The target is the energy transducer TonB from Mucilaginibacter.

Target sequence: MKYLLIIICAFTYTSAKAQTDTLTAADTAVYIAVQQPVEFPGGPEKLKTTVAKMVRYPADAREKRIQGKVIVSFIVEKDGKLTHLKILQHLSDDTDAEALRVVGNLPKWKPGVQSGKVIRQEWTVAVPFYLGEFKMF

Starting nanobody, numbered sequentially along the chain: EVQLVESGGGLVQPGGSLRLSCAASGGDSSLIVVGWFRQAPGKEREFVAAIRTRLGSTAYADSVKGRFTISADNSKNTAYLQMNSLKPEDTAVYYCAKQSFGGGLDWGQGTLVTVSS

Modelled complex:
């Protein structure tokens, strides 16, 4: 177990959980080059429709006409569960909380595979908040 | 539909330098995790470098550490690969790839780098 995580850094405190739960830039780079990266069941278009059905536009954000994307990162575990959810691109407190709820309730993803072995892999999704009349320039 | 377009390839002498660019446009063009790969004739595609654009952390293949530098400009949805001290063994088609939000990778078409006298 110890060797899927941070190998190079000296830790002042090392617990198996902390090392197990952390992915380095090198791990991310290796997993970009994998034979089979993670995938939402049904692919990117299914993810978009699933997220759209799950999102509930927060009332305060709607009243203030806050629009944009919240970008959420997470780890796809070897069993396909999503863990370690983190906001990478904020929009507002209410939309950020809604994005975390939506991503946290997604079904299991297909995990990545490297050299015939299932791996843990960091990934991101966007959760859009648009009022329908928004137009791009 | 997102498009990744590489540029900056060409012919350069050993010891020379090149700067590759990867510009994303269309659909989901945000570069959150993006990397460079290369494929020499008759060889498998290999990892070169990657960056987490929001965190700034980077990773490199051992064969290019200290010579290549990956960077990104989030405002332009563009990643860069500065290649210094080029060697003949760096000759390859260089590809850009980014993580797609629903999984999988989006790939560019590649740019040829030739290091030769």
């Amino acid at each position: 177990m110890k060797y899927l995580l941070i190998i190079i850094c000296a830790f002042t405190y090392t617990s198996a959980k902390a090392q197990t739960d952390t992915l380095t830039a090198a791990d991310t780079a290796v997993y970009i080059a994998v034979q089979q990266p993670v995938e939402f069941p049904g692919g990117p278009e299914k993810l978009k429709t699933t997220v759209a059905k799950m999102v509930r536009y927060p009332a305060d954000a709607r009243e203030k006409r806050i629009q944009g994307k919240v970008i959420v990162s997470f780890i796809v575990e070897k069993d396909g569960k999503l863990t370690h959810l983190k906001i990478l691109q904020h929009l507002s407190d209410d939309t950020d909380a809604e994005a975390l709820r939506v991503v946290g309730n997604l079904p299991k993803w297909k995990p990545g595979v490297q050299s015939g072995k299932v791996i843990r892999q960091e990934w991101t999704v966007a959760v859009p908040f648009y009022l329908g009349e928004f137009k791009m320039f | 539909e997102v498009q990744l377009v590489e540029s900056g390839g060409g012919l350069v002498q050993p010891g020379g330098s090149l700067r590759l660019s990867c510009a994303a446009s269309g659909g989901d063009s945000s570069l959150i995790v993006v990397g460079w790969f290369r494929q020499a004739p008759g060889k498998e595609r290999e990892f070169v470098a990657a960056i987490r654009t929001r965190l700034g952390s980077t990773a490199y293949a051992d064969s290019v550490k200290g010579r290549f530098t990956i960077s990104a400009d989030n405002s332009k949805n563009t990643a860069y690969l500065q290649m210094n001290s080029l060697k003949p063994e760096d000759t390859a088609v260089y590809y850009c790839a980014k993580q797609s939000f629903g999984g999988g990778l989006d790939w560019g078409q590649g740019t040829l780098v030739t290091v030769s006298s």

All structures and effects on binding described here are computed, not measured.

The first mutant of the starting design, our initial reference, is p.Val34Pro + p.Ser57Arg + p.Phe101Val. Binder Val34 in CDR1 and Ser57 in CDR2 graze target Ile32 and Ala25 respectively, while Phe101 in CDR3 lies against target Thr124, Val125 and Ala126. My prediction is that the combination greatly weakens binding. No reliable bound arrangement emerges. Valine may cover too little of the target strand, or proline may distort the nanobody backbone, but the effects cannot be separated.

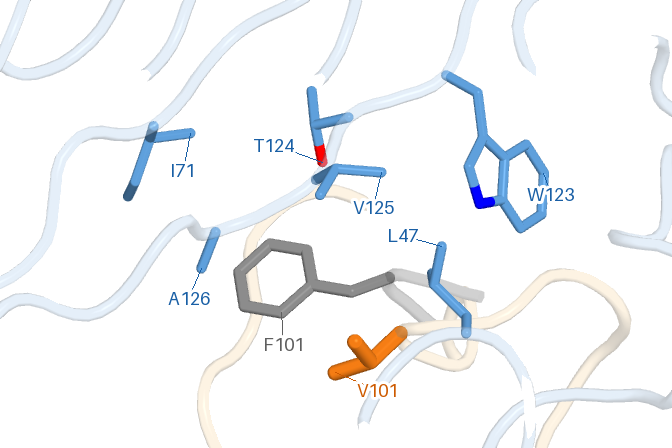
The p.Phe101Val site near target Thr124, Val125 and Ala126, with the old side chain gray, the new one orange and target residues blue. Only one of the repeated predictions is pictured each time, with dashes for its possible hydrogen bonds; the text goes by what most predictions agree on, which may be fewer bonds.

The next mutant is p.Arg52Leu + p.Gln99Asn + p.Gly102His. Binder Arg52 in CDR2 forms a salt bridge with target Glu122 and hydrogen-bonds to the target's Leu23 backbone. In CDR3, Gln99 bonds to the backbone of target Glu122 and rests on Trp123, while binder Gly102 pairs backbone to backbone with target Phe40. Following these substitutions, the complex is predicted to be far less stable. The nanobody cannot be placed with confidence. Losing the charge, shortening the amide's reach and crowding a glycine site could each contribute.

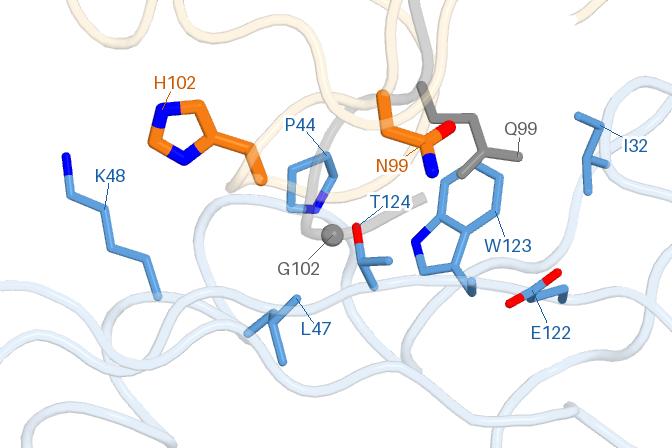
Binder p.Gly102His and p.Gln99Asn, with target Pro44, Leu47, Lys48, Glu122 and Trp123.

In p.Gly103Glu, the residue replaced is a CDR3 glycine in light contact with target Val38, Glu39, Pro44, Trp109 and Trp123. Engineered into the reference, it is expected to loosen binding severely. Its new contacts are uncertain, but glutamate probably lacks room here and would bring a negative charge close to target Glu39.

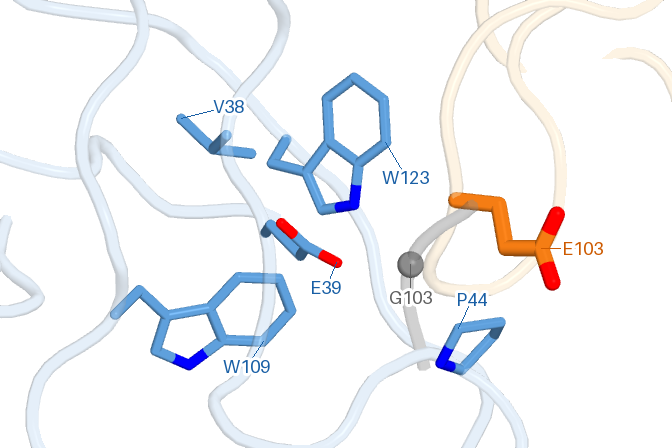
Binder p.Gly103Glu among target Val38, Glu39, Pro44, Trp109 and Trp123.

The p.Ile32Arg mutant alters a CDR1 residue that nestles against target Ile71 and Thr124. I expect this substitution to weaken binding greatly. With no dependable model of the complex, one can only infer that arginine's broad guanidinium group fits this site poorly.

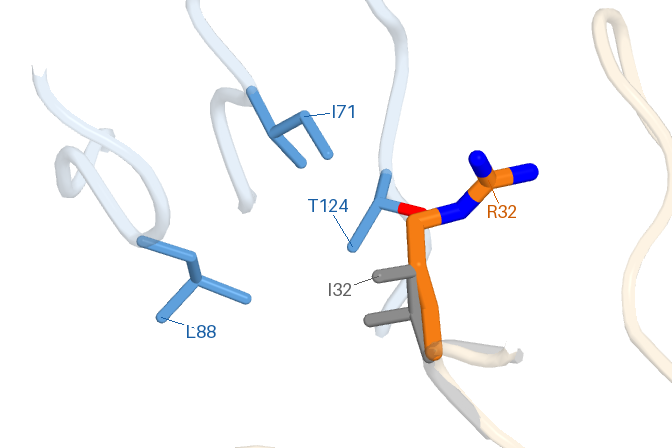
Binder p.Ile32Arg laid onto the reference pose, beside target Ile71, Leu88 and Thr124.

Next comes p.Arg54Val + p.Ser100Ala + p.Phe101Leu. Binder Arg54 in CDR2 hydrogen-bonds to target Gln89, binder Ser100 bonds through its backbone to target Trp123, and binder Phe101 covers target Thr124 to Ala126. Following the change, the modelled complex is much less stable. The nanobody shifts, and although its Ala100 keeps the backbone bond, its Val54 only brushes target Leu88. Binder Leu101 makes only glancing contacts, including with target Leu47, Trp123 and Val125. The lost polar bond and looser packing plausibly share the blame.

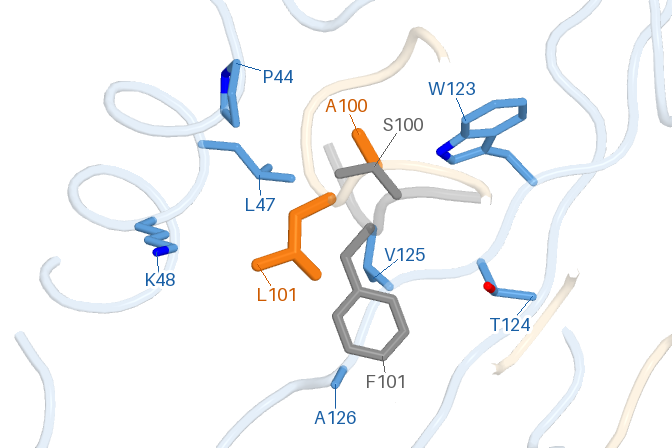
Binder p.Phe101Leu and p.Ser100Ala, with target Pro44, Leu47, Lys48 and Trp123 to Ala126.

The mutant p.Ile32Phe + p.Phe101Leu + p.Leu105Gly changes three hydrophobic binder residues: Ile32 on target Ile71 and Thr124, Phe101 on target Thr124 to Ala126, and CDR3 Leu105 on the target's own Ile32. Built into the reference, the set loosens predicted binding. In a shifted pose, binder Phe32 retains target Ile71, and binder Gly105 skims target Trp123. Binder Leu101 meets target Ile71 and Thr124 and pairs with the Ala126 backbone. Further contacts form elsewhere, but binder Gly102 and Gly104 lose their backbone bonds to target Phe40 and Val38, which may outweigh the gains.

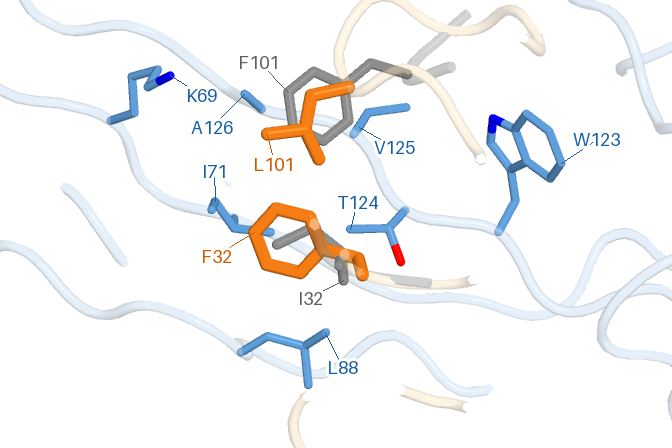
Binder p.Phe101Leu and p.Ile32Phe, with target Ile71, Leu88, Thr124 and Ala126.

With p.Ser100Gly, the side chain is removed from a CDR3 residue whose backbone bonds to target Trp123. My prediction is that this strengthens binding, and the mutant becomes the reference. Gly100 keeps the bond, while neighboring Phe101 leaves target Thr124 to Ala126 for the target helix at Pro44, Leu47 and Lys48. Glycine's backbone freedom probably lets the loop seat the aromatic ring on the nonpolar parts of that helix.

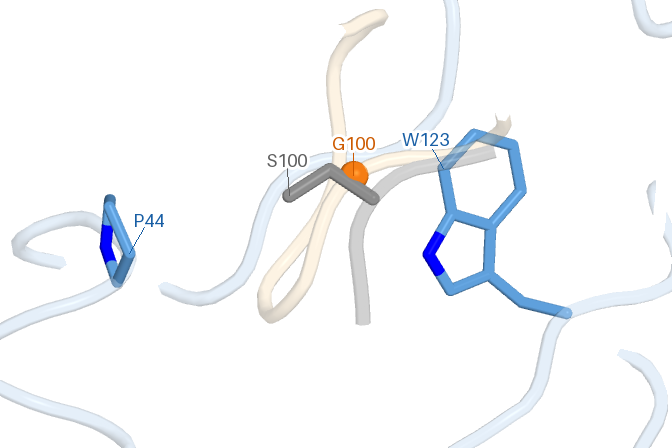
Binder p.Ser100Gly beside target Pro44 and Trp123.

On this Gly100 background comes p.Asp28Asn + p.Arg52Asn + p.Gln99Ala. Binder Asp28 in CDR1 lightly touches target Ala126 and Phe137, binder Arg52 pairs with the charge of target Glu122, and binder Gln99 engages the target's Glu122 backbone and Trp123. Following these substitutions, the complex is computed to be far less stable. Asn28 gains packing and a backbone bond with target Phe137, Asn52 merely grazes target Leu88, and Ala99 sits against target Tyr31 and Trp123. The new contacts apparently cannot make up for the lost polar links to target Glu122.

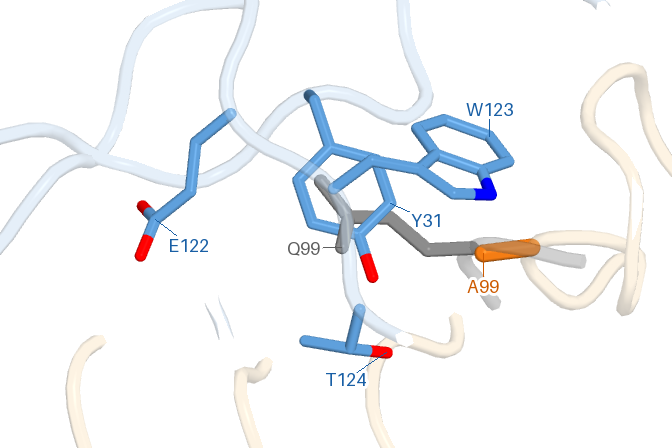
Binder p.Gln99Ala with target Tyr31, Glu122, Trp123 and Thr124.

The p.Gly104Pro mutant replaces the CDR3 glycine that pairs with the backbone of target Val38. Introduced into the reference, it is predicted to loosen binding drastically. No trustworthy pose results. Proline has no amide hydrogen to donate and restricts the backbone, either of which could break the pairing.

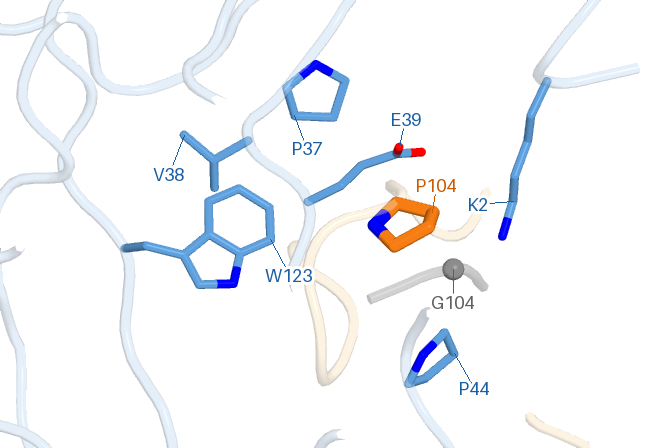
Binder p.Gly104Pro near target Pro37, Val38, Glu39 and Trp123.

In p.Val33Thr + p.Arg54Leu + p.Gly100Ser, the binder residues replaced are CDR1 Val33, resting on target Ile32, Arg54, bonded to target Gln89, and Gly100, bonded to target Trp123. I expect binding to be about unchanged, and the reference stays. Thr33 only brushes target Tyr31, Leu54 settles on target Ile71 and Leu88, and Ser100 keeps the backbone bond. Binder Phe101 moves from target Pro44 and Leu47 back to Thr124, supporting the idea that position 100 steers the ring. New hydrophobic packing by CDR2 may offset that reversal.

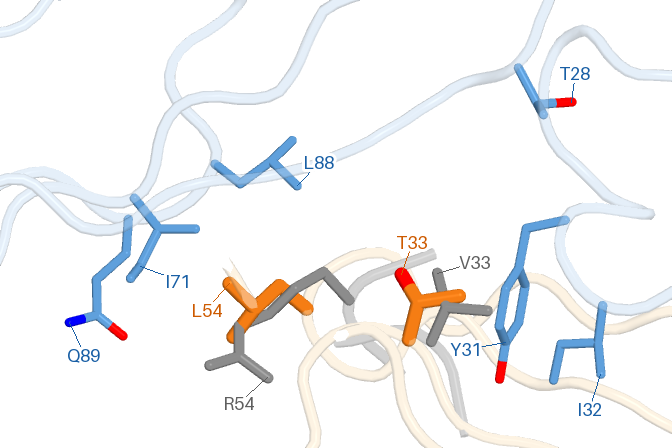
Binder p.Arg54Leu and p.Val33Thr, with target Tyr31, Ile32, Ile71, Leu88 and Gln89.

The single substitution p.Gln99Arg puts a positive charge where the binder's glutamine bonds to the target's Glu122 backbone and leans on Trp123. Following it, the predicted complex is much less stable. Arginine retains those interactions, though binder Phe101 loses a contact with target Phe137. The contacts do not readily explain so large a drop.

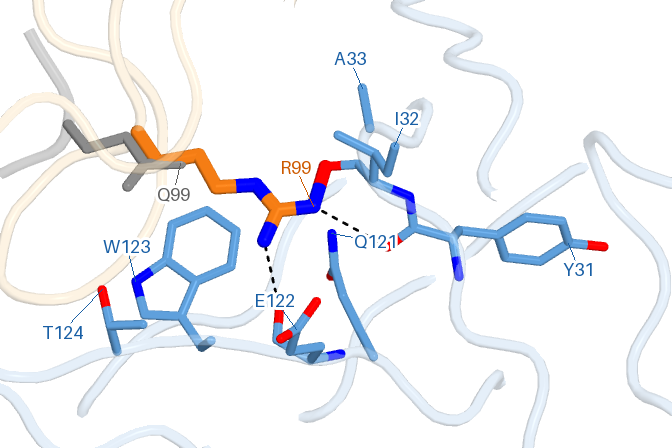
Binder p.Gln99Arg with target Tyr31, Ile32, Gln121, Glu122 and Trp123.

The p.Leu105Phe mutant enlarges a binder side chain that lies against target Ile32 and Pro37. Engineered into the reference, it loosens modelled binding. The ring keeps target Pro37 but trades Ile32 for Trp123, and the nanobody moves. The extra bulk seems to reposition the interface without improving its fit.

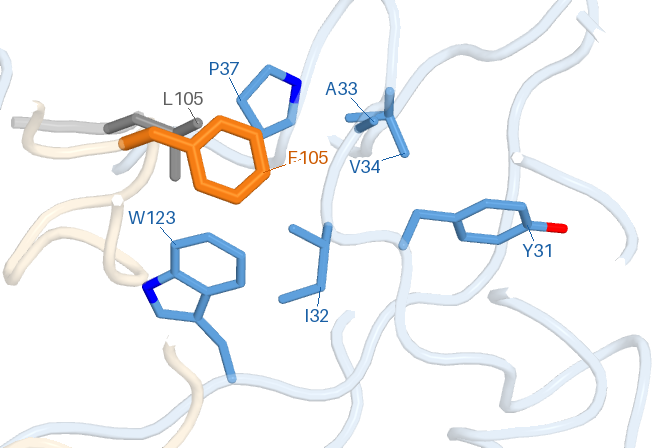
Binder p.Leu105Phe with target Ile32, Val34, Pro37 and Trp123.

Another combination is p.Ile32Lys + p.Gln99Tyr + p.Leu105Tyr. Binder Ile32 contacts target Ile71 and Thr124, binder Gln99 engages target Glu122 and Trp123, and binder Leu105 covers target Ile32 and Pro37. My prediction is that together they strengthen binding, and all three enter the reference.

In the altered pose, Lys32 hydrogen-bonds to target Thr124. Tyr99 rests on target Pro37 and Trp123 and bonds to the target's Gln121 and its backbone at Ile32 and Val34. Tyr105 lies on target Val34 and Pro37 and also bonds to the Val34 backbone. Binder Phe101 takes over the backbone bond to target Trp123 from Gly100, while binder Arg54 and Phe37 let go of target Gln89 and Ala33 respectively. Tyrosine probably suits this target loop by offering both a ring for its nonpolar side chains and a hydroxyl for its backbone, although no substitution can be credited alone.

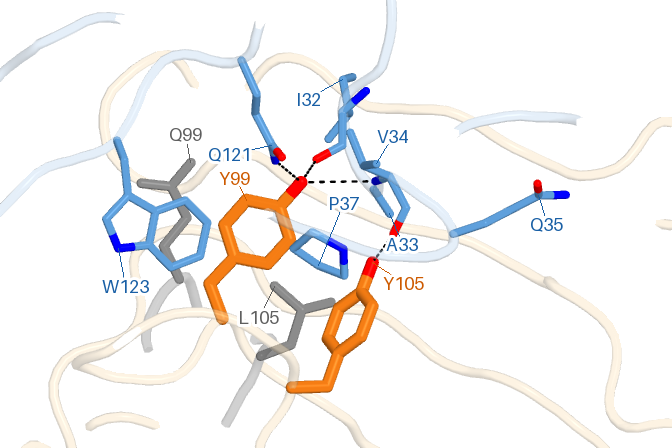
Binder p.Gln99Tyr and p.Leu105Tyr, with target Ile32, Val34, Pro37, Gln121 and Trp123.

From this reference comes p.Lys32Asn + p.Gly103Leu + p.Tyr105Leu. Binder Lys32 bonds to target Thr124, binder Gly103 skims target Val38, Glu39, Trp109 and Trp123, and binder Tyr105 holds target Val34 and Pro37. Following these substitutions, the complex is expected to be far less stable. Its geometry is unresolved. Crowding at position 103 would agree with the earlier glutamate result, but the shorter residue at 32 and the missing hydroxyl at 105 may also matter.

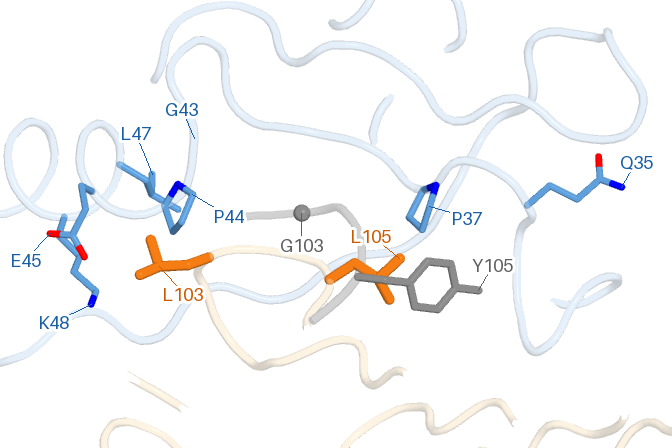
Binder p.Tyr105Leu and p.Gly103Leu laid onto the reference pose, with target Gln35, Pro37, Pro44 and Leu47.

The p.Ser57Pro mutant changes a CDR2 residue now in faint contact with target Ile32. Placed in the reference, it is computed to loosen binding. Proline touches the same residue just as lightly, so the contacts offer no explanation, though strain in the nanobody backbone is possible.

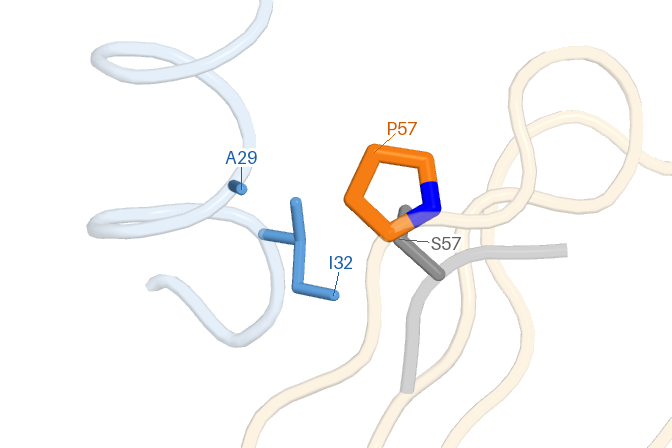
Binder p.Ser57Pro beside target Ala29 and Ile32.

In p.Gly100Lys, a long, charged side chain is added to a binder residue that now only grazes target Trp123. I expect it to weaken binding greatly. The nanobody has no convincing placement. Lysine may hinder the CDR3 conformation that glycine allows.

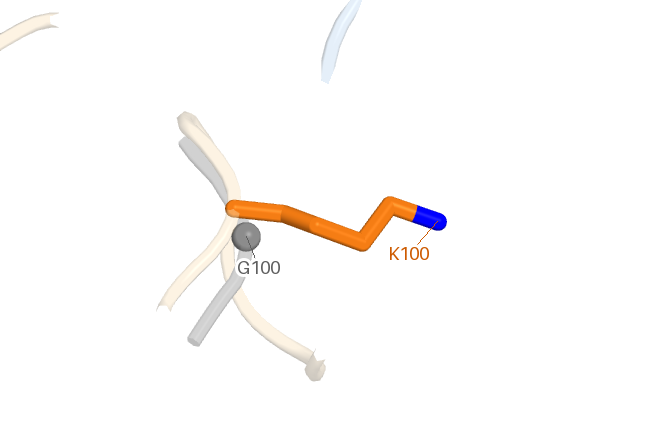
Binder p.Gly100Lys, with no target residue near enough to be drawn.

The best design overall carries p.Ile32Lys + p.Gln99Tyr + p.Ser100Gly + p.Leu105Tyr. It is predicted to bind better than the starting nanobody, with moderate confidence in the modelled interface.

Final sequence: EVQLVESGGGLVQPGGSLRLSCAASGGDSSLKVVGWFRQAPGKEREFVAAIRTRLGSTAYADSVKGRFTISADNSKNTAYLQMNSLKPEDTAVYYCAKYGFGGGYDWGQGTLVTVSS

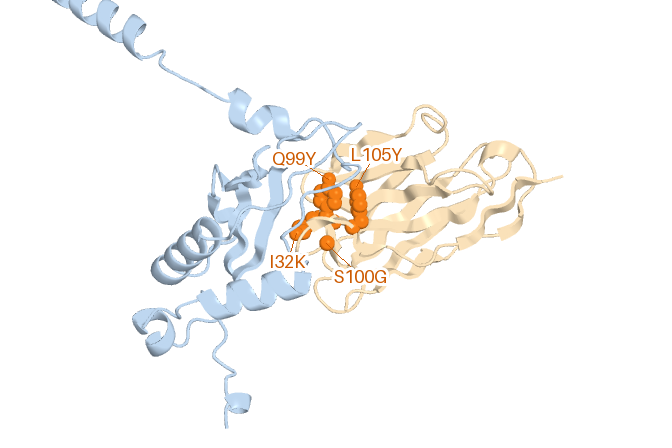
The whole final complex, with the target pale blue, the binder pale orange and side chains that differ from the start as orange spheres.

Against this target, the predictions favor an interface carried by CDR3. Binder Tyr99 and Tyr105 combine ring packing around target Pro37 with hydrogen bonds to the target's loop backbone, and binder Phe101 covers the target helix at Pro44, Leu47 and Lys48. Glycines lie between these aromatics: Gly100 appears to help position Phe101, Gly103 fits close to the target surface, and Gly102 and Gly104 pair with the backbone of target Phe40 and Val38. Outside CDR3, binder Lys32 supplies a hydrogen bond to target Thr124, while the binder's nonpolar Val33, Phe47 and Ala59 cover target Ile32 and Ala33. The lysine and the tyrosines are supported only as a set.

The predictions disfavor large or charged side chains at binder positions 100 and 103, proline at 57 or 104, and arginine at 32 or 99. Phenylalanine alone at 105 is also unfavorable, and every mutant with a smaller residue at 101 fares worse, though always alongside other substitutions. What they favor is aromatic packing backed by hydrogen bonds, on a glycine-rich loop that keeps its backbone paired with the target.